The target is the regulatory protein RecX from Bacteroidota, or possibly one domain of it. The site is a largely helical surface mixing hydrophobic and charged side chains, and the binder is a nanobody, numbered sequentially along its chain. All structures here are computed, and every binding outcome is a prediction from a modeled interface, not a measurement.

Target: MAAASPGKGLPDDPDKIKARIMRYCAYRERAHSEVRQKLYEYGLRSEAVEELMAWLITENFLNEERYAITYAGSKFRQKQWGRIKIQQQLQQKGVSDYCINKALQEIDEDEYLATINRLIEKKMAIKADNIYEKRHKIARFLIGKGFEPEKVWQQIRTVLP

Starting nanobody: QVQLVESGGGLVQAGGSLRLSCAASGSGSFIYAMGWYRQAPGKQRELVAVIYVGDEPYYADSVEGRSTISSDNAKNTVYLQLSSLKPEDTAVYYCNALGFGLSDFDRELSYWGQGTQVTVSS

Computed backbone of the complex, before any changes:
């Protein structure tokens, strides 16, 4: 990779580079793309990057499935994102469909539906001229957070018959 | 970008029927609703019918009982069957799709077709 140039303040000691990237991975779960980019920033060339990536994976410092599960759980609990938005964000990070599907499956369905209901209740005061307009404004808000339209409408019909 | 292509309009006698079609094509959006609006000369555009993914169809009062909206998800196509047509149904009928951008999921997008003329003679 042309991004790895000699003399750009590169660490001279391969053991220091390895220790540095290990700390980077230990701080929090990292996507493969994040670690690969960080190694290029350290000045490594593509061959060395791929070798160290393989080692990090083998030694379990880096794990795409673990990253995806942690990411999905965090975004659902902290940002109240639905599965569609979580999936789209993980795809943008280069996570495989297999790992994405595993991560989305780890979100508890009862808690997922409960979150949809809480968000509907939170939006009950939304300004609308009639019940039809209110339902659709609420639905658009939840769909925009990435919740599946079918689940959103099922819950709206329960809360706002 | 999503493109909507309408077909099926034309001239029909009062009491007759028409089937309008709207085919959606393109990429970059998550589409969650499609529907039909109409605009008669000198009037504002009004909703006719809409179908949301996962919900029952909704119909404006003016066409309730005389229209059916349906979808063929495999073809990304929405149909509006109009029956018992009246001269008051004369209008340009527009297909509409609502969605969110796939790369910017917070951005709501609305797409419109060019419209198809329906003329009901008395």
């Amino acid at each position: 990779m042309a991004a790895a140039s000699p003399g750009k303040g590169l660490p001279d000691d391969p053991d220091k580079i390895k220790a540095r990237i290990m700390r980077y991975c230990a701080y929090r779960e990292r996507a493969h793309s994040e670690v690969r980019q960080k190694l290029y920033e350290y000045g490594l060339r593509s061959e060395a990057v791929e070798e160290l990536m393989a080692w990090l994976i083998t030694e379990n410092f880096l794990n795409e499935e673990r990253y995806a599960i942690t990411y999905a759980g965090s975004k659902f609990r902290q940002k109240q994102w639905g599965r569609i938005k979580i999936q789209q964000q993980l795809q943008q990070k280069g996570v495989s469909d297999y790992c994405i599907n595993k991560a989305l499956q780890e979100i508890d369905e009862d808690e997922y539906l409960a979150t949809i209901n809480r968000l509907i209740e939170k939006k009950m005061a939304i300004k609308a001229d009639n019940i039809y307009e209110k339902r659709h404004k609420i639905a658009r808000f939840l769909i925009g957070k990435g919740f599946e339209p079918e689940k959103v409408w099922q819950q709206i019909r329960t809360v706002l018959p | 970008q999503v493109q909507l292509v309408e077909s099926g309009g034309g001239l029909v006698q009062a009491g007759g029927s028409l089937r309008l079609s709207c085919a959606a094509s393109g990429s970059g959006s998550f589409i969650y609703a499609m529907g039909w609006y109409r605009q008669a000369p000198g009037k504002q555009r009004e909703l006719v019918a809409v179908i949301y993914v996962g919900d029952e169809p909704y119909y404006a009062d003016s066409v309730e009982g005389r229209s059916t909206i349906s979808s063929d998800n495999a073809k990304n196509t929405v149909y509006l069957q109009l029956s018992s047509l009246k001269p008051e149904d004369t209008a340009v009928y527009y297909c509409n799709a609502l969605g969110f951008g796939l790369s910017d999921f917070d951005r709501e997008l609305s797409y419109w077709g060019q419209g198809t003329q329906v003329t009901v003679s008395s």

The first variant makes L102F and F105W in the binder's CDR3. Leu102 grazes the target's Gln88 and Gln92, while Phe105 rests on Ile84, Gly144 and Gly146. The binder ends up with better predicted binding, and both mutations are kept. Phe102 lies against Gln88 and hydrogen-bonds through its backbone to Gln92. Trp105 adds contact with Lys85 and a hydrogen bond to the Gly144 backbone, which phenylalanine's ring cannot donate.

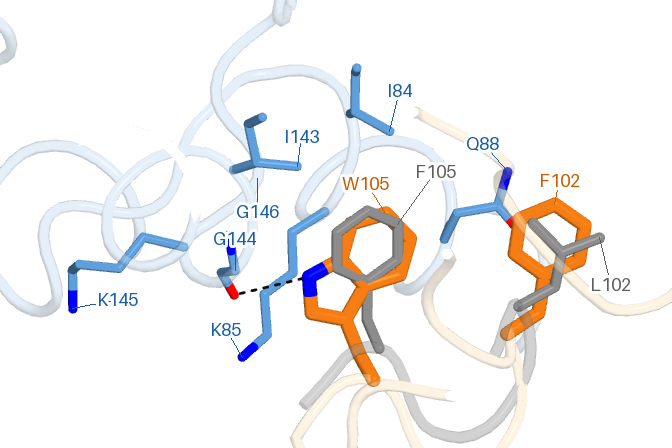
L102F and F105W near the target's Ile84, Gln88 and Gly144, with old side chains gray, new ones orange and target residues blue. These views use one predicted model apiece and draw its polar contacts as dashes; the description keeps to bonds found in a majority of the models.

Next, Y58V replaces a CDR2 ring touching the target's Tyr132, and F100R a CDR3 ring covering Ile143 and Gly144. The model expects greatly diminished binding and cannot place the binder reliably. Both aromatic contacts are sacrificed, and arginine may be repelled by the target's nearby Arg140.

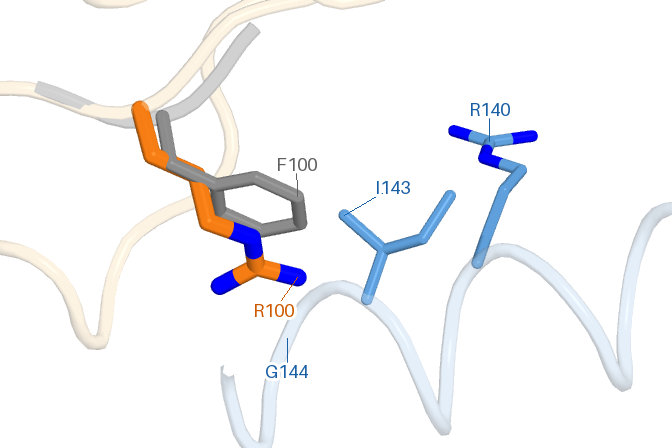
F100R beside the target's Arg140, Ile143 and Gly144.

Y52T alters a CDR2 residue lying against the target's His136 and Trp153, while E108K alters the CDR3 salt bridge partner of Arg140. This variant is predicted to bind far less tightly than the running best. No dependable pose emerges. Putting lysine opposite arginine is a plausible cause, though threonine may contribute.

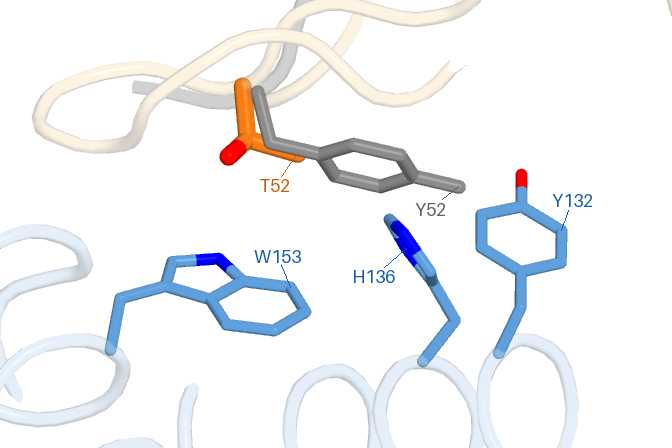
Y52T with the target's Tyr132, His136 and Trp153.

Y52P and Y58H revisit the tyrosines that meet the target's His136 and Trp153, and Tyr132, respectively. Computationally, this binder compares favorably with the running best, and both mutations carry forward. Pro52 retains Trp153 and His58 retains Tyr132. No new contact explains the gain, although proline may stiffen CDR2.

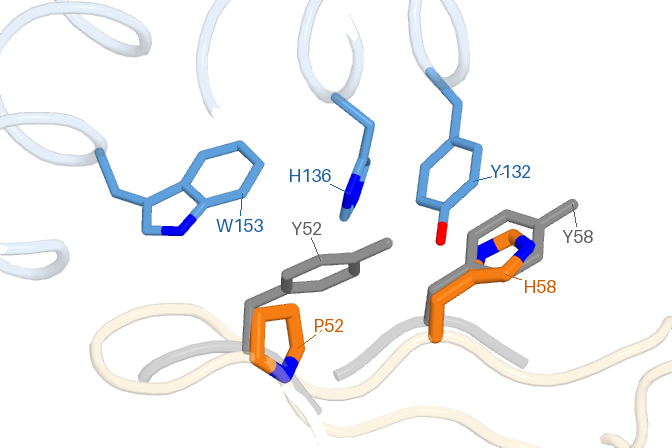
Y52P and Y58H facing the target's Tyr132, His136 and Trp153.

F30L shrinks a CDR1 residue touching the target's Ile84 and Pro149, and F102L removes the ring beside Gln88. Once they are made, the binder is predicted to grip more loosely than the running best. Leu30 reaches only Ile84, and Leu102 stays against Gln88, its backbone hydrogen bond moving there from Gln92. Reduced packing at either position could be responsible.

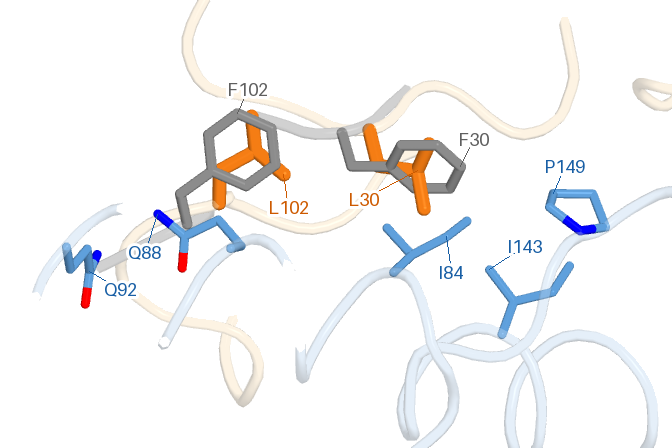
F30L and F102L among the target's Ile84, Gln88, Gln92 and Pro149.

Y32V changes a CDR1 ring on the target's Ile143, and D55L a CDR2 residue that touches Trp153 and forms a salt bridge with Arg157. The binder ends up binding far worse in the model, with no trustworthy placement. Valine may be too short to cover Ile143, and leucine is a poor partner for a charged arginine.

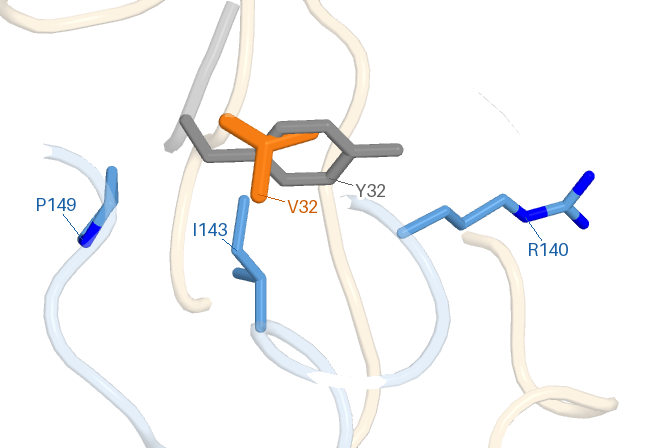
Y32V overlaid on the earlier pose, near the target's Arg140, Ile143 and Pro149.

G54Y adds bulk where CDR2 skims the target's Glu150, Trp153 and Arg157, while F100H changes the ring over Ile143 and Gly144. Given these mutations, expected binding is sharply diminished. The pose is uncertain, but tyrosine could crowd the loop, and polar histidine may suit the hydrophobic patch poorly.

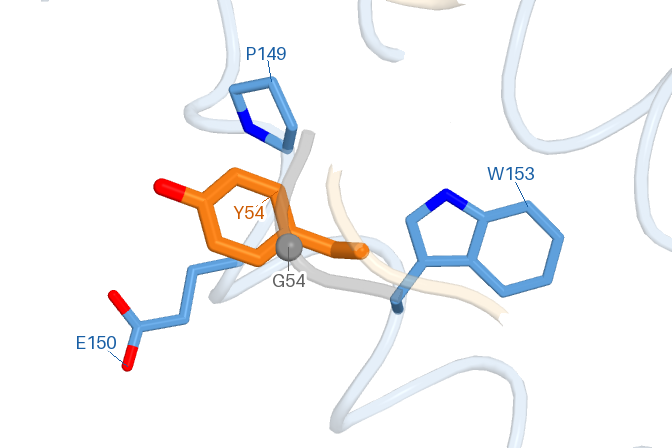
G54Y near the target's Pro149, Glu150 and Trp153.

D55N neutralizes the partner of the target's Arg157, and F100W enlarges the ring on Ile143 and Gly144. The variant is expected to bind much less tightly than the running best. The model finds no convincing arrangement, so crowding by tryptophan is only a possible explanation.

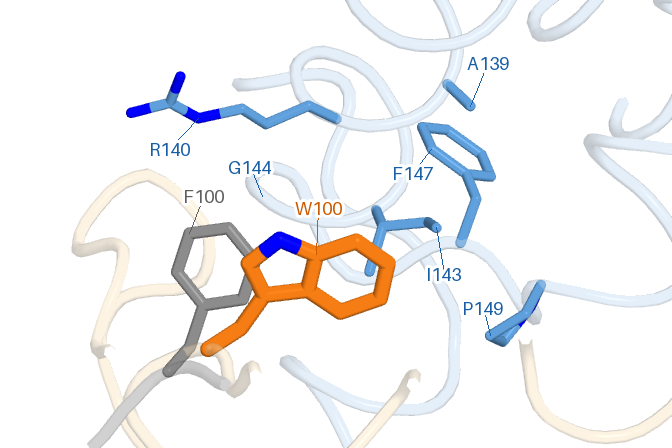
F100W overlaid on the earlier pose, with the target's Arg140, Ile143, Gly144 and Phe147.

V50A trims a CDR2 residue brushing the target's Tyr132, while F100Y adds a hydroxyl to the ring over Ile143 and Gly144. The computed binding compares unfavorably with the running best. Tyr100 keeps both contacts, but Ala50 has no stable partner, Pro52 leaves Trp153, and Glu108 loses its packing against Arg140. Either mutation might unsettle these neighbors.

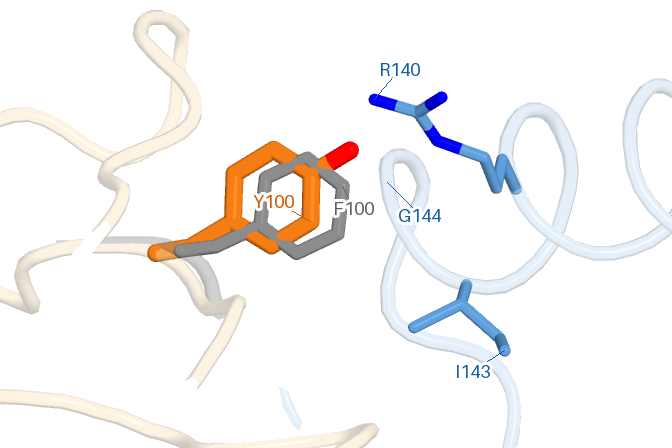
F100Y against the target's Arg140, Ile143 and Gly144.

G54N and D55N change the glycine skimming the target's Glu150 and the aspartate paired with Arg157. With both made, the predicted grip is looser. Asn54 meets Glu150, Asn55 keeps Trp153 and exchanges the salt bridge for a hydrogen bond, and Trp105 gains a hydrogen bond to the Ile143 backbone. The added contacts may not repay the loss of glycine's backbone freedom.

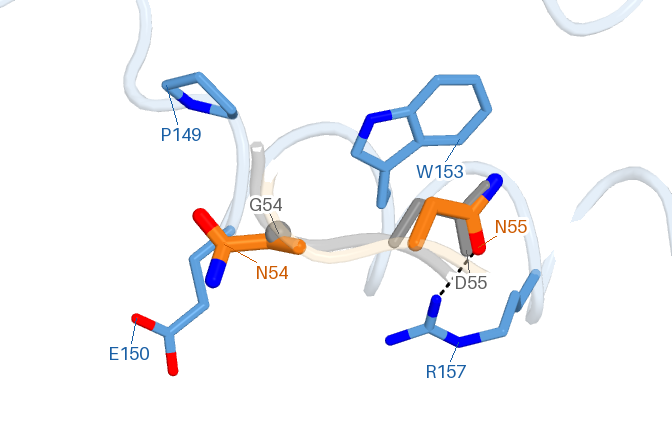
G54N and D55N beside the target's Glu150, Trp153 and Arg157.

F30L returns at the target's Ile84 and Pro149, now with D55G, which removes the side chain touching Trp153 and Arg157. The binder ends up with better predicted binding, and both are kept. Leu30 now contacts Ile84, Ile143 and Pro149, while Gly55 only grazes its neighbors. Trp105 loses its hydrogen bond to Gly144, and the binder's Asp106 its salt bridge to Lys85. Contacts alone hardly explain the gain; glycine may let the loop relax. The Arg157 salt bridge appears dispensable, and the earlier F30L result may reflect its companion mutation.

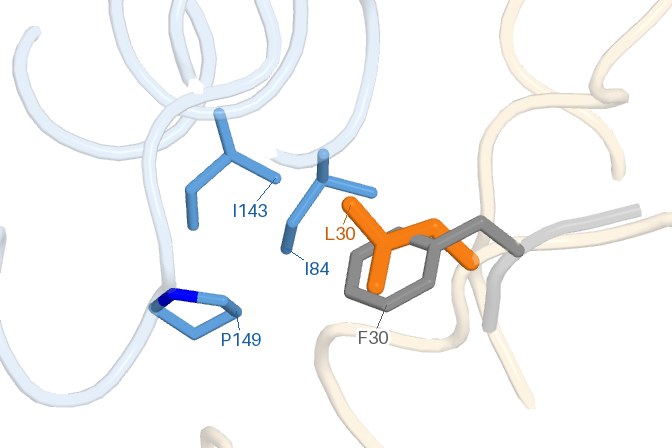
F30L with the target's Ile84, Ile143 and Pro149.

F100H and F102L together replace the rings on the target's Ile143 and Gly144 and on Gln88. The model expects severely diminished binding and settles on no reliable pose. Each mutation has appeared in a variant predicted to be weaker, suggesting that both phenylalanines help seat CDR3.

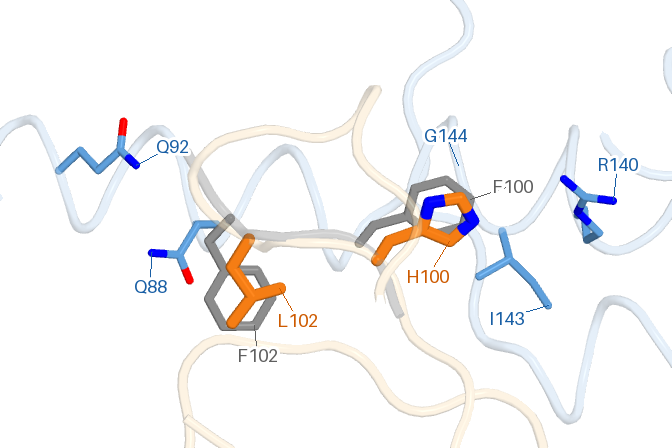
F100H and F102L near the target's Gln88, Gln92, Ile143 and Gly144.

E56P changes a CDR2 residue just reaching the target's Arg157, and L109P a CDR3 residue without lasting target contact. This variant is predicted to bind more tightly, and it becomes the running best. Pro56 settles against Trp153, while Pro109 remains clear of the target. Proline fits well against aromatic rings, though either mutation could also help by restraining its loop.

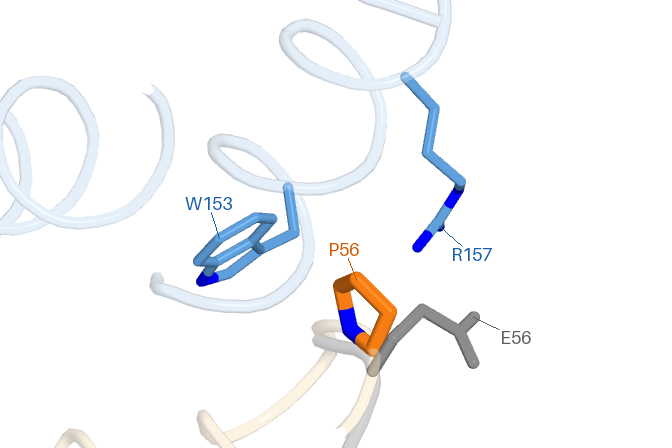
E56P beside the target's Trp153 and Arg157.

M34V in CDR1 and L98Q in CDR3 alter residues that make no consistent contact with the target. Computationally, the binder performs comparably to the running best, and neither is kept. Val34 stays out of contact and Gln98 merely brushes the target's His136, so the interface probably changes little.

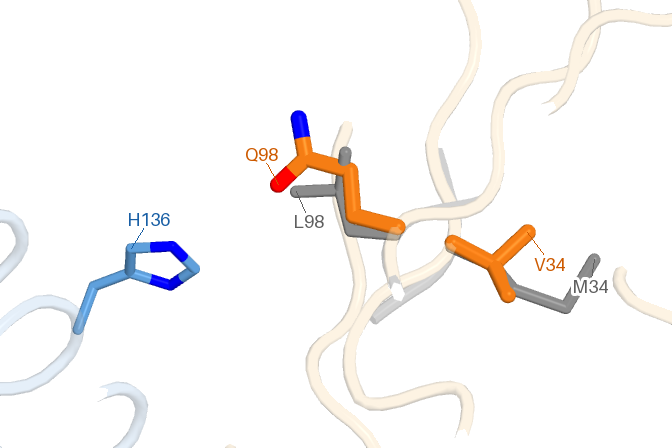
M34V and L98Q with the target's His136.

F102S removes the ring on the target's Gln88, and W105Y replaces the one spanning Ile84, Lys85, Gly144 and Gly146. Once they are made, the modeled grip is far looser. The binder shifts: Ser102 loses contact, and Tyr105 instead makes a backbone hydrogen bond to Arg140. Tyr32 gains a hydrogen bond to His136, but Leu30 leaves Ile84 and Gly54 loses its backbone hydrogen bond to Arg157. The two large rings likely anchor the original orientation.

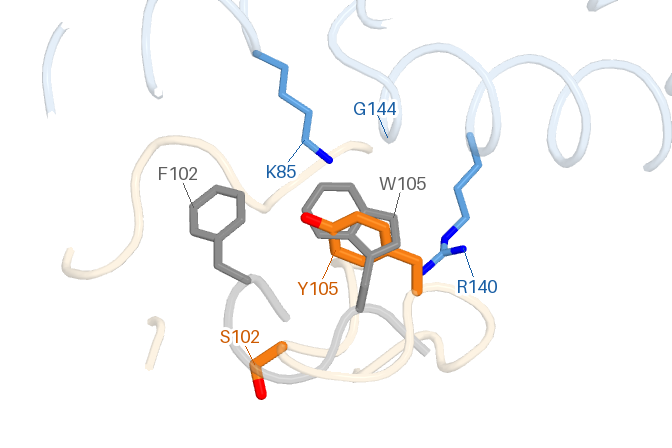
F102S and W105Y near the target's Lys85, Arg140 and Gly144, with the old binder overlaid on the new pose.

The best design overall carries F30L, Y52P, D55G, E56P, Y58H, L102F, F105W and L109P. It has a confidently modeled interface and is predicted to bind far better than the starting nanobody.

Final nanobody: QVQLVESGGGLVQAGGSLRLSCAASGSGSLIYAMGWYRQAPGKQRELVAVIPVGGPPHYADSVEGRSTISSDNAKNTVYLQLSSLKPEDTAVYYCNALGFGFSDWDREPSYWGQGTQVTVSS

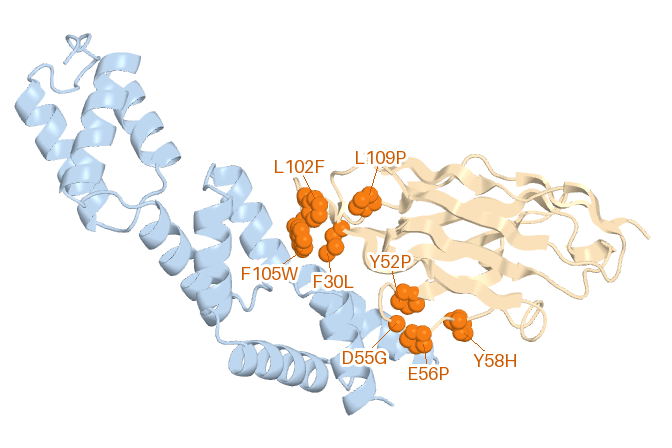
The final complex, with the target pale blue, the binder pale orange and side chains that differ from the start as orange spheres.

The predictions favor hydrophobic cover for the target's Ile84, Ile143 and Gly144, supplied by the binder's Leu30, Tyr32, Phe100 and Trp105, with Phe102 against Gln88 and Glu108 paired with Arg140. In CDR2, they favor prolines at 52 and 56 against Trp153, Val53 against Pro149, a ring at 58 for Tyr132, and glycines at 54 and 55, with the Gly54 backbone bonding to Arg157. They discourage replacing Phe100, shrinking the rings at 32, 102 and 105, enlarging Gly54, or placing positive charge near Arg140. Because every mutation was tried with a partner, these preferences are firmer for the combinations than for any single residue.